# Reading a nanobody interface through its substitutions

The surface this nanobody covers is a stretch of strands and adjoining loops, where charged side chains mingle with hydrophobic ones. It belongs to a COQ10 START domain-containing protein (a coenzyme Q-binding protein) from Gammaproteobacteria.

Target sequence: MKVTRSVLVPYDAEEMFDVVNDVSSYPSFVPGCMDATVLESTPETMRATLMIKRAGVSLTLTTNNRLNRPSSIELGLVDGPFRYLSGQWRFEPLGDDGCRVALNLDFAASSLTALVIESMFGRMADEMVDAFVARAEHLYTDEN

Starting nanobody: EVQLVESGGGLVQAGGSLRLSCVASGITISDNSMAWYRQPPGNERDWVATIRPSGTYYADSVKGRFTVSRDNAKNTLYLQMNSLEPEDTATYYCWDAFDFIWGQGTLVTVSS

The two are predicted to dock like this:
């Protein structure tokens, strides 16, 4: 299954990179993310375990991400209910104050319930782009 | 430095067998997530098999014919390919999910 999503936002590439790479905060704003445990975090690496639960379907996955701040985050699967999972976030500058945020994701579930897991995870991944945009608005334009 | 080097490709008749090797250096592969991919001529790179501490996984097109394994003492990933078909013709790559490293690839040609 492939997920391709792209949006234009009024936040620069560094701001959007930092929102997407703030994995420990995901349970507070990413729909379906119940827990996020950071295993390793360096300027070049983000390794984390996510627990995702949605519509009666749950999964746990561990990813290892290669970071090229502010331009890209590459996704690799360490473990989870997938035969494979790979992908990339890209943050392409648009002028001084904005960027294009793009997600490309390719995966296949490993169980007899593969269609259910793929449908749930595919919808969540698509919705994550909207969640990050909303999070950026909260962080960078919230006046409370 | 992390490096992956594939070998064992070549020309083989349909129905034959071939064993690919991927020798890793700069990392210990025993706890890693490793995979084999292949790129048929004129096509995109396709996933073939994965090995993780939790188990092994295969693309439907190779299941029952291919076996992924590793020898931790030799720091080497293997792909045993049996009952080869012309559709298996591709350049085969090993992949390391921890360091995002590809090997250089080894060409497998299956003649009918």
């Amino acid at each position: 299954m492939k997920v391709t999503r792209s949006v234009l936002v009024p936040y620069d590439a560094e701001e959007m990179f930092d929102v997407v790479n703030d994995v420990s905060s995901y349970p507070s704003f990413v729909p379906g993310c119940m827990d996020a445990t950071v295993l390793e975090s360096t300027p070049e690496t983000m390794r984390a375990t996510l627990m995702i639960k949605r519509a009666g379907v749950s999964l746990t996955l561990t990813t290892n991400n290669r970071l090229n701040r502010p331009s890209s985050i590459e996704l690799g699967l360490v473990d989870g209910p997938f035969r494979y999972l790979s992908g990339q976030w890209r943050f392409e500058p648009l002028g001084d104050d904005g960027c294009r945020v793009a997600l490309n994701l390719d995966f296949a579930a490993s169980s007899l319930t593969a269609l259910v897991i793929e449908s749930m995870f595919g919808r969540m991944a698509d919705e994550m782009v909207d969640a990050f945009v909303a999070r950026a608005e909260h962080l960078y334009t919230d006046e409370n | 430095e992390v490096q992956l080097v594939e070998s064992g490709g070549g020309l083989v008749q349909a129905g034959g067998s071939l064993r690919l090797s991927c020798v890793a250096s700069g990392i210990t592969i025993s706890d890693n997530s490793m995979a084999w991919y292949r790129q048929p001529p004129g096509n995109e790179r396709d996933w073939v098999a994965t090995i993780r501490p939790s188990g092994t996984y295969y693309a439907d097109s190779v299941k029952g014919r291919f076996t992924v394994s590793r020898d931790n003492a030799k720091n080497t990933l293997y792909l045993q390919m049996n009952s080869l078909e012309p559709e298996d013709t591709a350049t085969y790559y090993c992949w390391d999910a921890f360091d995002f490293i590809w090997g250089q690839g080894t060409l497998v040609t299956v003649s009918s």

All structures and outcomes here are computed, and no experiment supports them. Numbering runs sequentially along each chain, without an antibody scheme. Each step modifies the template, meaning the best design so far. Substitutions are always in the binder.

## Step 1: Ala59 to Tyr

Ala59 lies in CDR2 and has no assignable contacts, because the starting design cannot be placed reliably on the target. Does tyrosine diminish predicted binding?

Yes, it does. The variant also lacks a reliable placement, so contacts cannot explain the decline. The start remains the template.

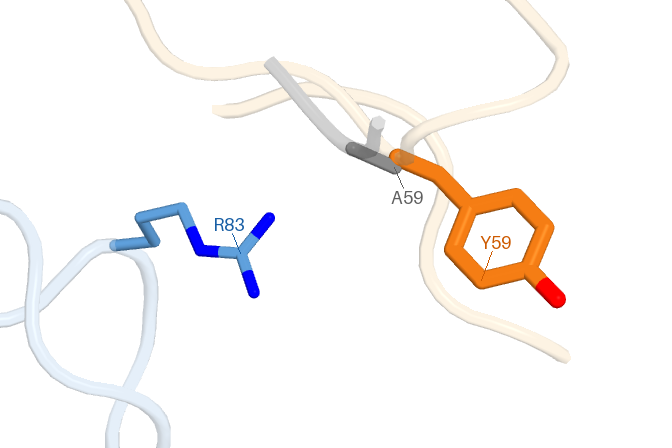
Ala59 to Tyr with target Arg83; close-ups show old side chains in gray, new ones in orange and target residues in blue. Dashes in these pictures mark polar contacts in a single prediction; some don't hold up in repeat predictions, and the text doesn't count them.

## Step 2: Arg52 to Met and Phe98 to Tyr

Neither Arg52 in CDR2 nor Phe98 in CDR3 has a defined partner. After these substitutions, does predicted binding go down?

No, it goes up, and this becomes the template. A credible complex appears, with Met52 against target Leu77 and Asp79. Tyr98 lies against and hydrogen-bonds to target Arg47, while its backbone bonds to Asn64. A neutral side chain beside leucine and an added hydroxyl could each help, but their effects cannot be separated.

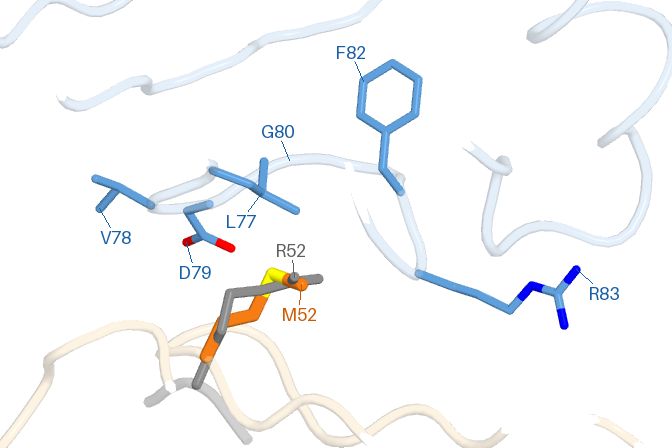
Arg52 to Met with target Leu77, Val78, Asp79 and Arg83.

## Step 3: Ser54 to Arg and Tyr98 to Phe

Ser54 in CDR2 hydrogen-bonds to target Asp79, and Tyr98 engages Arg47 and Asn64. Is this variant worth pursuing for predicted binding?

No, it fares far worse, and its position becomes uncertain. Arginine may be too bulky for serine's place despite the nearby negative charge, and phenylalanine lacks tyrosine's hydroxyl. Either could be responsible.

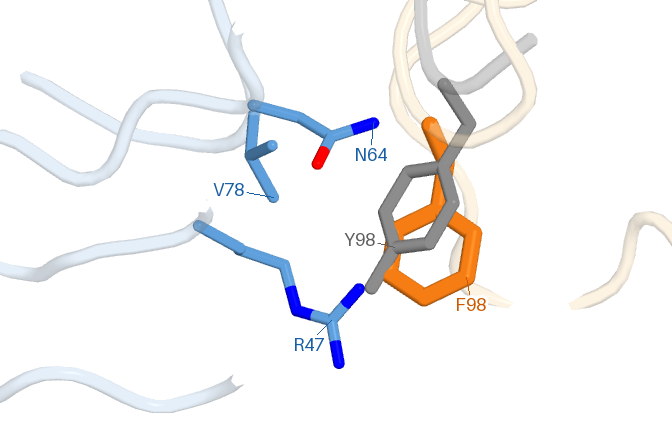
Tyr98 to Phe with target Arg47, Asn64 and Val78.

## Step 4: Tyr58 to Thr and Tyr98 to Trp

Tyr58 in CDR2 only grazes target Arg83, while Tyr98 still meets Arg47 and Asn64. Can this variant out-bind the template in the model?

No, it falls far short, with no dependable complex. Tryptophan may fit poorly, or threonine may unsettle CDR2; the pair leaves this open.

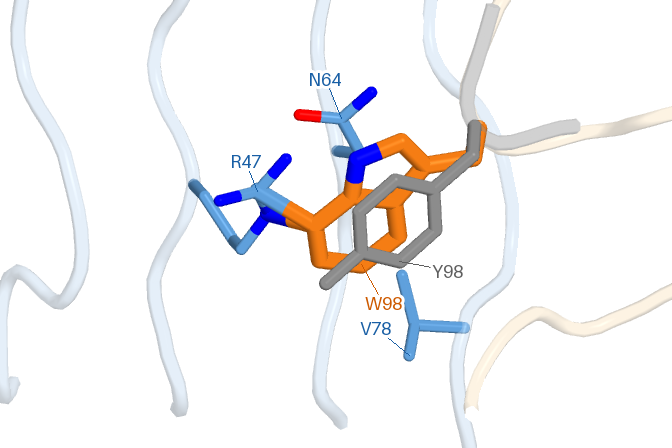
Tyr98 to Trp with target Arg47, Asn64 and Val78.

## Step 5: Phe100 to Asn

Phe100 in CDR3 rests across target Asn64 to Arg66 and Glu74 to Gly76, and its backbone hydrogen-bonds to Arg66. Is predicted binding lower or higher with asparagine?

Much lower. The binder can no longer be placed with confidence, probably because a small polar amide cannot cover the surface that the ring does.

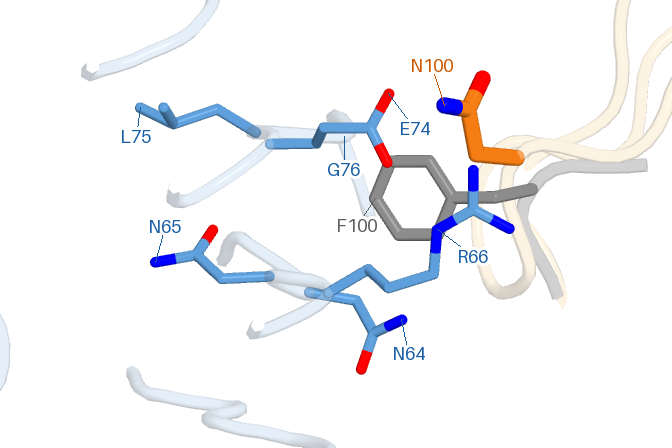
Phe100 to Asn, overlaid on the earlier pose, with target Asn64 to Arg66 and Glu74 to Gly76.

## Step 6: Ala97 to Tyr

Ala97 in CDR3 touches target Gly76. True or false: tyrosine here strengthens predicted binding.

True, by a large margin, and this is the new template. Tyr97 covers both Gly76 and Leu77. Glycine has no side chain, so it likely leaves room for a flat ring against the strand. The gain comes even though Phe100 loses its backbone bond to Arg66.

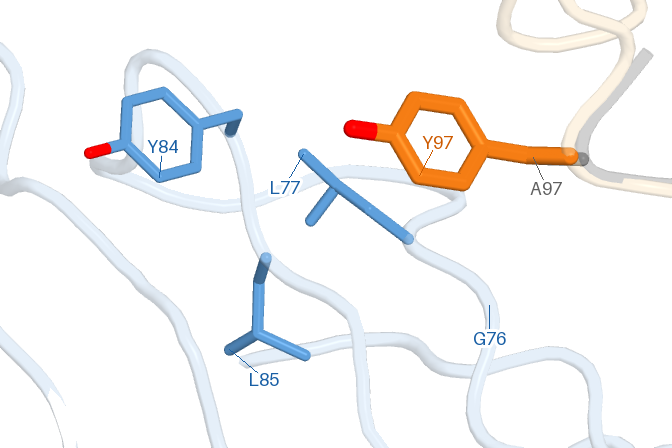
Ala97 to Tyr with target Gly76, Leu77, Tyr84 and Leu85.

## Step 7: Ser33 to Gly and Phe100 to Leu

Ser33 in CDR1 touches target Val78 and hydrogen-bonds to the Leu77 backbone. Phe100 spans Asn65, Arg66 and Glu74 to Gly76. Is modelled binding diminished in this variant?

Yes, greatly, and no trustworthy placement remains. Glycine removes a hydroxyl and leucine removes a ring, so the loss cannot be assigned to either alone.

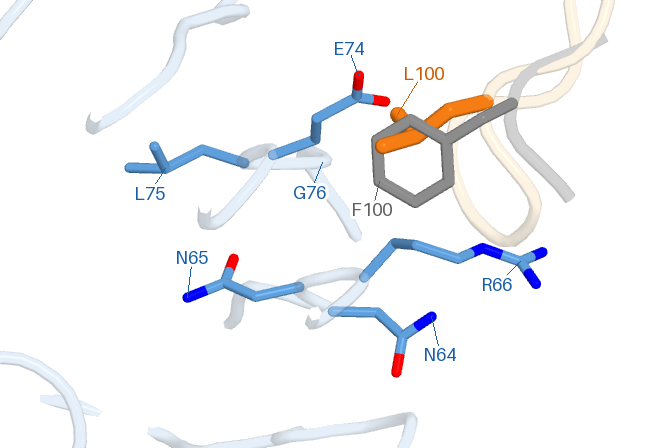
Phe100 to Leu with target Asn64 to Arg66 and Glu74 to Gly76.

## Step 8: Ser54 to Thr

Ser54 hydrogen-bonds to target Asp79 through both backbone and side chain. Does predicted binding go down with threonine?

Yes, it drops. Thr54 touches Asp79 and keeps a side-chain bond, but the backbone bond disappears, as does binder Pro53's contact with Asp79. The extra methyl group may hold the loop away.

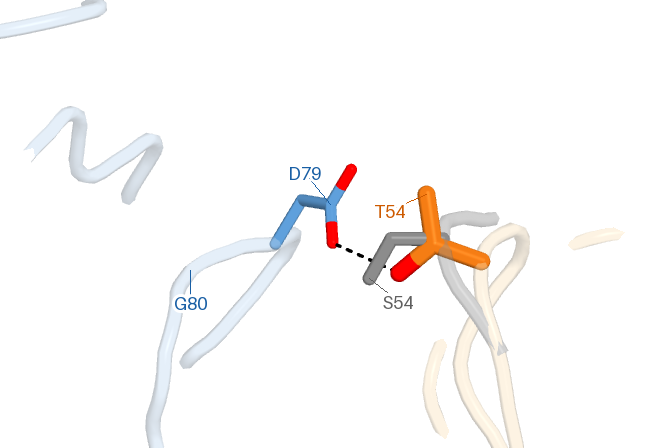
Ser54 to Thr with target Asp79 and Gly80.

## Step 9: Tyr97 to Leu

Tyr97 lies over target Gly76 and Leu77. Judged by predicted binding, is leucine worth pursuing?

No, it is far worse, and the complex becomes ill-defined. Even alanine supported a defined complex, so lost bulk is an incomplete explanation. Leucine's branched shape may sit badly against the strand.

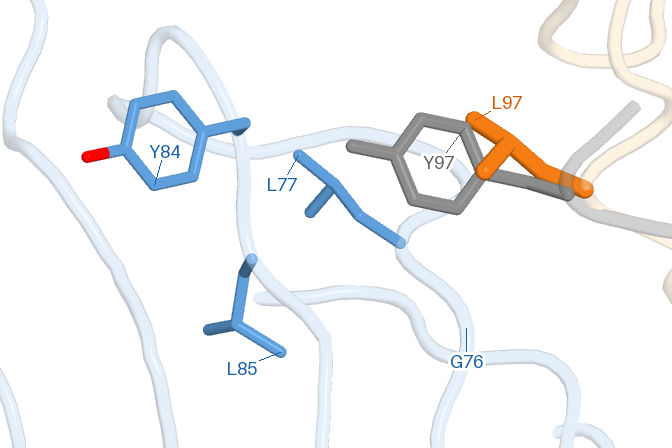
Tyr97 to Leu with target Gly76, Leu77, Tyr84 and Leu85.

## Step 10: Tyr98 to Val

In this template, Tyr98 leans on target Arg47 and Val78, with a backbone bond to Asn64. Can the valine variant beat the template's predicted binding?

No, it falls short. The backbone bond survives, but both side-chain contacts vanish, presumably because valine is too short to reach.

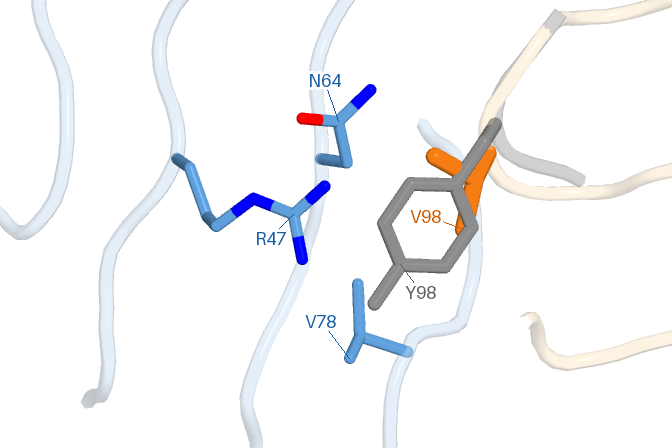
Tyr98 to Val with target Arg47, Asn64 and Val78.

## Step 11: Phe100 to Ile

Phe100 still spans target Asn65, Arg66 and Glu74 to Gly76. Does isoleucine leave computed binding lower or higher?

Far lower, without a convincing placement. Since both polar asparagine and hydrophobic isoleucine lose ground, the ring's broad, flat shape probably matters.

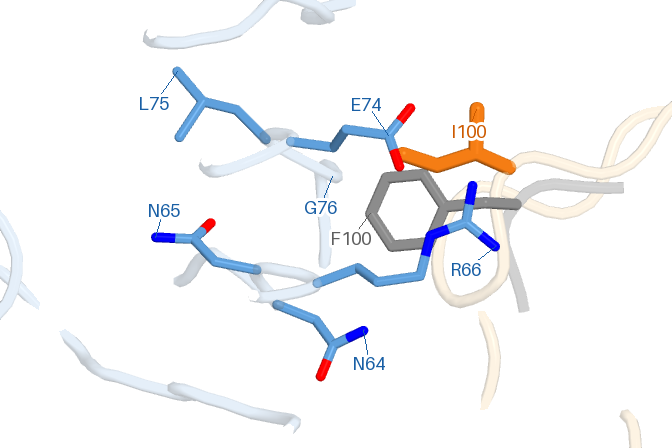
Phe100 to Ile, overlaid on the earlier pose, with target Asn64 to Arg66 and Glu74 to Gly76.

## Step 12: Tyr57 to Arg

Tyr57 in CDR2 contacts target Arg83 and Ser110. True or false: arginine improves predicted binding.

True, and greatly; this variant becomes the template. Arg57 keeps both contacts and adds a hydrogen bond to Ser110. Binder Trp47 gains a bond to the Arg83 backbone, while Ser33 loses its bond to Leu77. Arginine's reach and hydrogen-bond donors may outweigh any repulsion from Arg83.

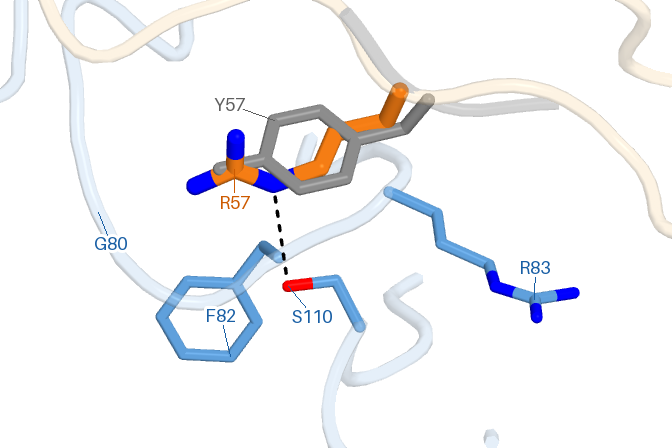
Tyr57 to Arg with target Gly80, Phe82, Arg83 and Ser110.

## Step 13: Met52 to Ile

Met52 now rests against target Asp79. Is expected binding diminished with isoleucine?

No, it is about the same, and the template keeps methionine. Ile52 touches Leu77 and Val78 instead. Binder Arg57 gains a bond to the Gly80 backbone, while Tyr98 stops packing against Asn64. These exchanges seem to balance.

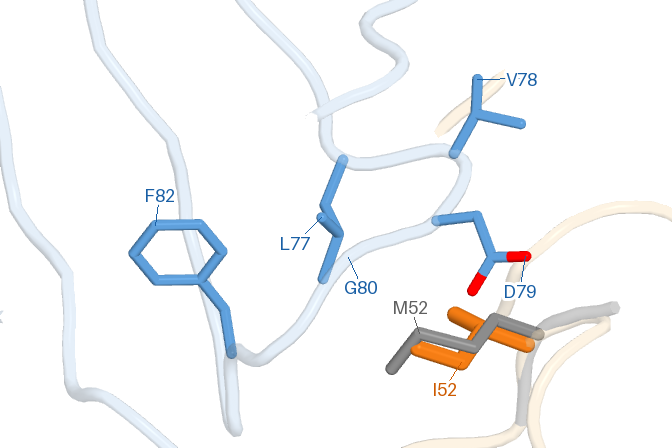
Met52 to Ile with target Leu77, Val78 and Asp79.

## Step 14: Tyr98 to His and Phe100 to Ile

Tyr98 contacts target Arg47, Asn64 and Val78, and Phe100 covers Asn65, Arg66 and Glu74 to Gly76. Does predicted binding go down after both substitutions?

Yes, steeply. His98 retains only Val78 and the backbone bond to Asn64, while Ile100 reaches just Arg66 and Glu74. Reduced coverage is the likely cause. Isoleucine was costly alone in step 11, but histidine's share is unknown.

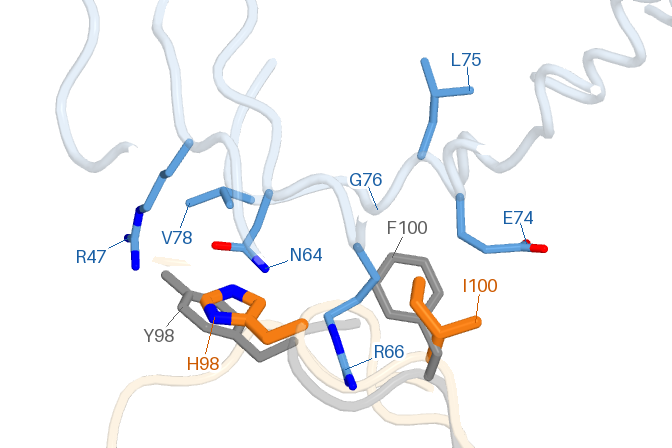
Tyr98 to His and Phe100 to Ile with target Arg47, Asn64, Arg66, Glu74 and Val78.

## Step 15: Tyr97 to Met and Phe100 to Arg

Tyr97 covers target Gly76 and Leu77 and now hydrogen-bonds to the Leu85 backbone. Phe100 holds its patch around Arg66 and Glu74. Do the predictions make this variant worth pursuing?

No, its modelled binding is far weaker. The binder shifts, leaving Met97 against Tyr84 and Arg100 brushing Gly87. Binder Asp31, Asn32 and Ser33 form new bonds to target Arg47, Asn64 and Leu77, respectively. However, Ser33 releases Val78 and Trp47 loses its bond to Arg83. The new bonds apparently cannot compensate for removing both rings.

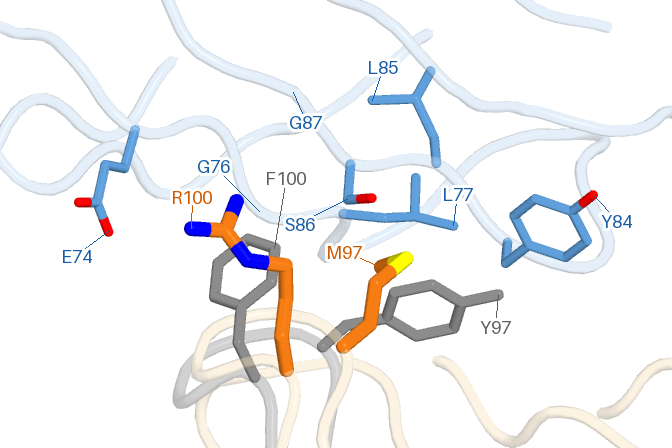
Tyr97 to Met and Phe100 to Arg, with the old binder overlaid on the new pose, beside target Gly76, Leu77, Tyr84 and Gly87.

## Step 16: Tyr58 to Pro

Tyr58 makes only glancing contact with target Arg83. Can the proline variant out-bind the template in the model?

No, it falls behind. Pro58 has no lasting target contact, and binder Trp47 loses its bond to the Arg83 backbone. Proline's constrained backbone may disturb neighboring residues.

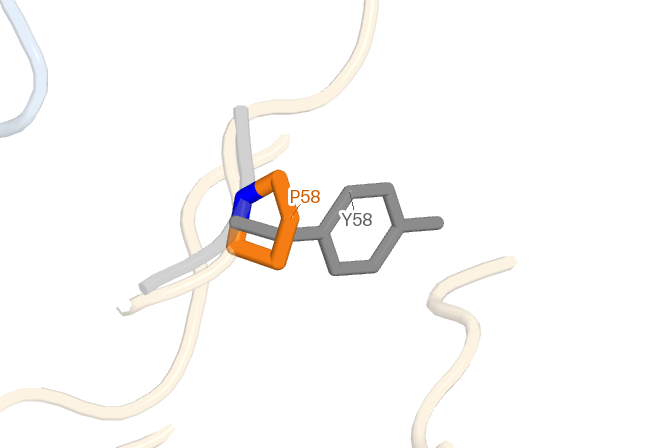
Tyr58 to Pro, with no target residue near enough to draw.

## The resulting design

The best design comes from step 12 and carries Arg52 to Met, Tyr57 to Arg, Ala97 to Tyr and Phe98 to Tyr. Its predicted binding far exceeds the start's, and its interface is modelled with confidence.

Final sequence: EVQLVESGGGLVQAGGSLRLSCVASGITISDNSMAWYRQPPGNERDWVATIMPSGTRYADSVKGRFTVSRDNAKNTLYLQMNSLEPEDTATYYCWDYYDFIWGQGTLVTVSS

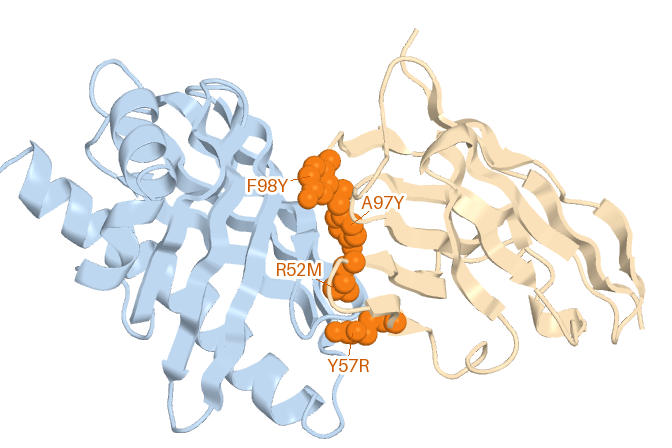
The final complex, with the target in pale blue, the binder in pale orange and side chains that differ from the start as orange spheres.

## What this target wants

The predictions favor aromatic side chains in CDR3: Tyr97 over target Gly76 and Leu77, Tyr98 against Arg47, Asn64 and Val78, and Phe100 across Asn65, Arg66 and Glu74 to Gly76.

In CDR2, they favor a small serine at 54 to bond with target Asp79, and arginine at 57 to reach Ser110. Position 52 accepts either hydrophobic residue tried, methionine or isoleucine.

Other modelled contacts support these, though none is tested alone. Binder Ser33 bonds to the target Val78 backbone, Trp47 and Thr50 bond to the Arg83 backbone, and Asp60 forms a salt bridge with Arg83.

The predictions argue against trading the CDR3 rings for branched aliphatic side chains, and against asparagine at 100, threonine at 54 and proline at 58.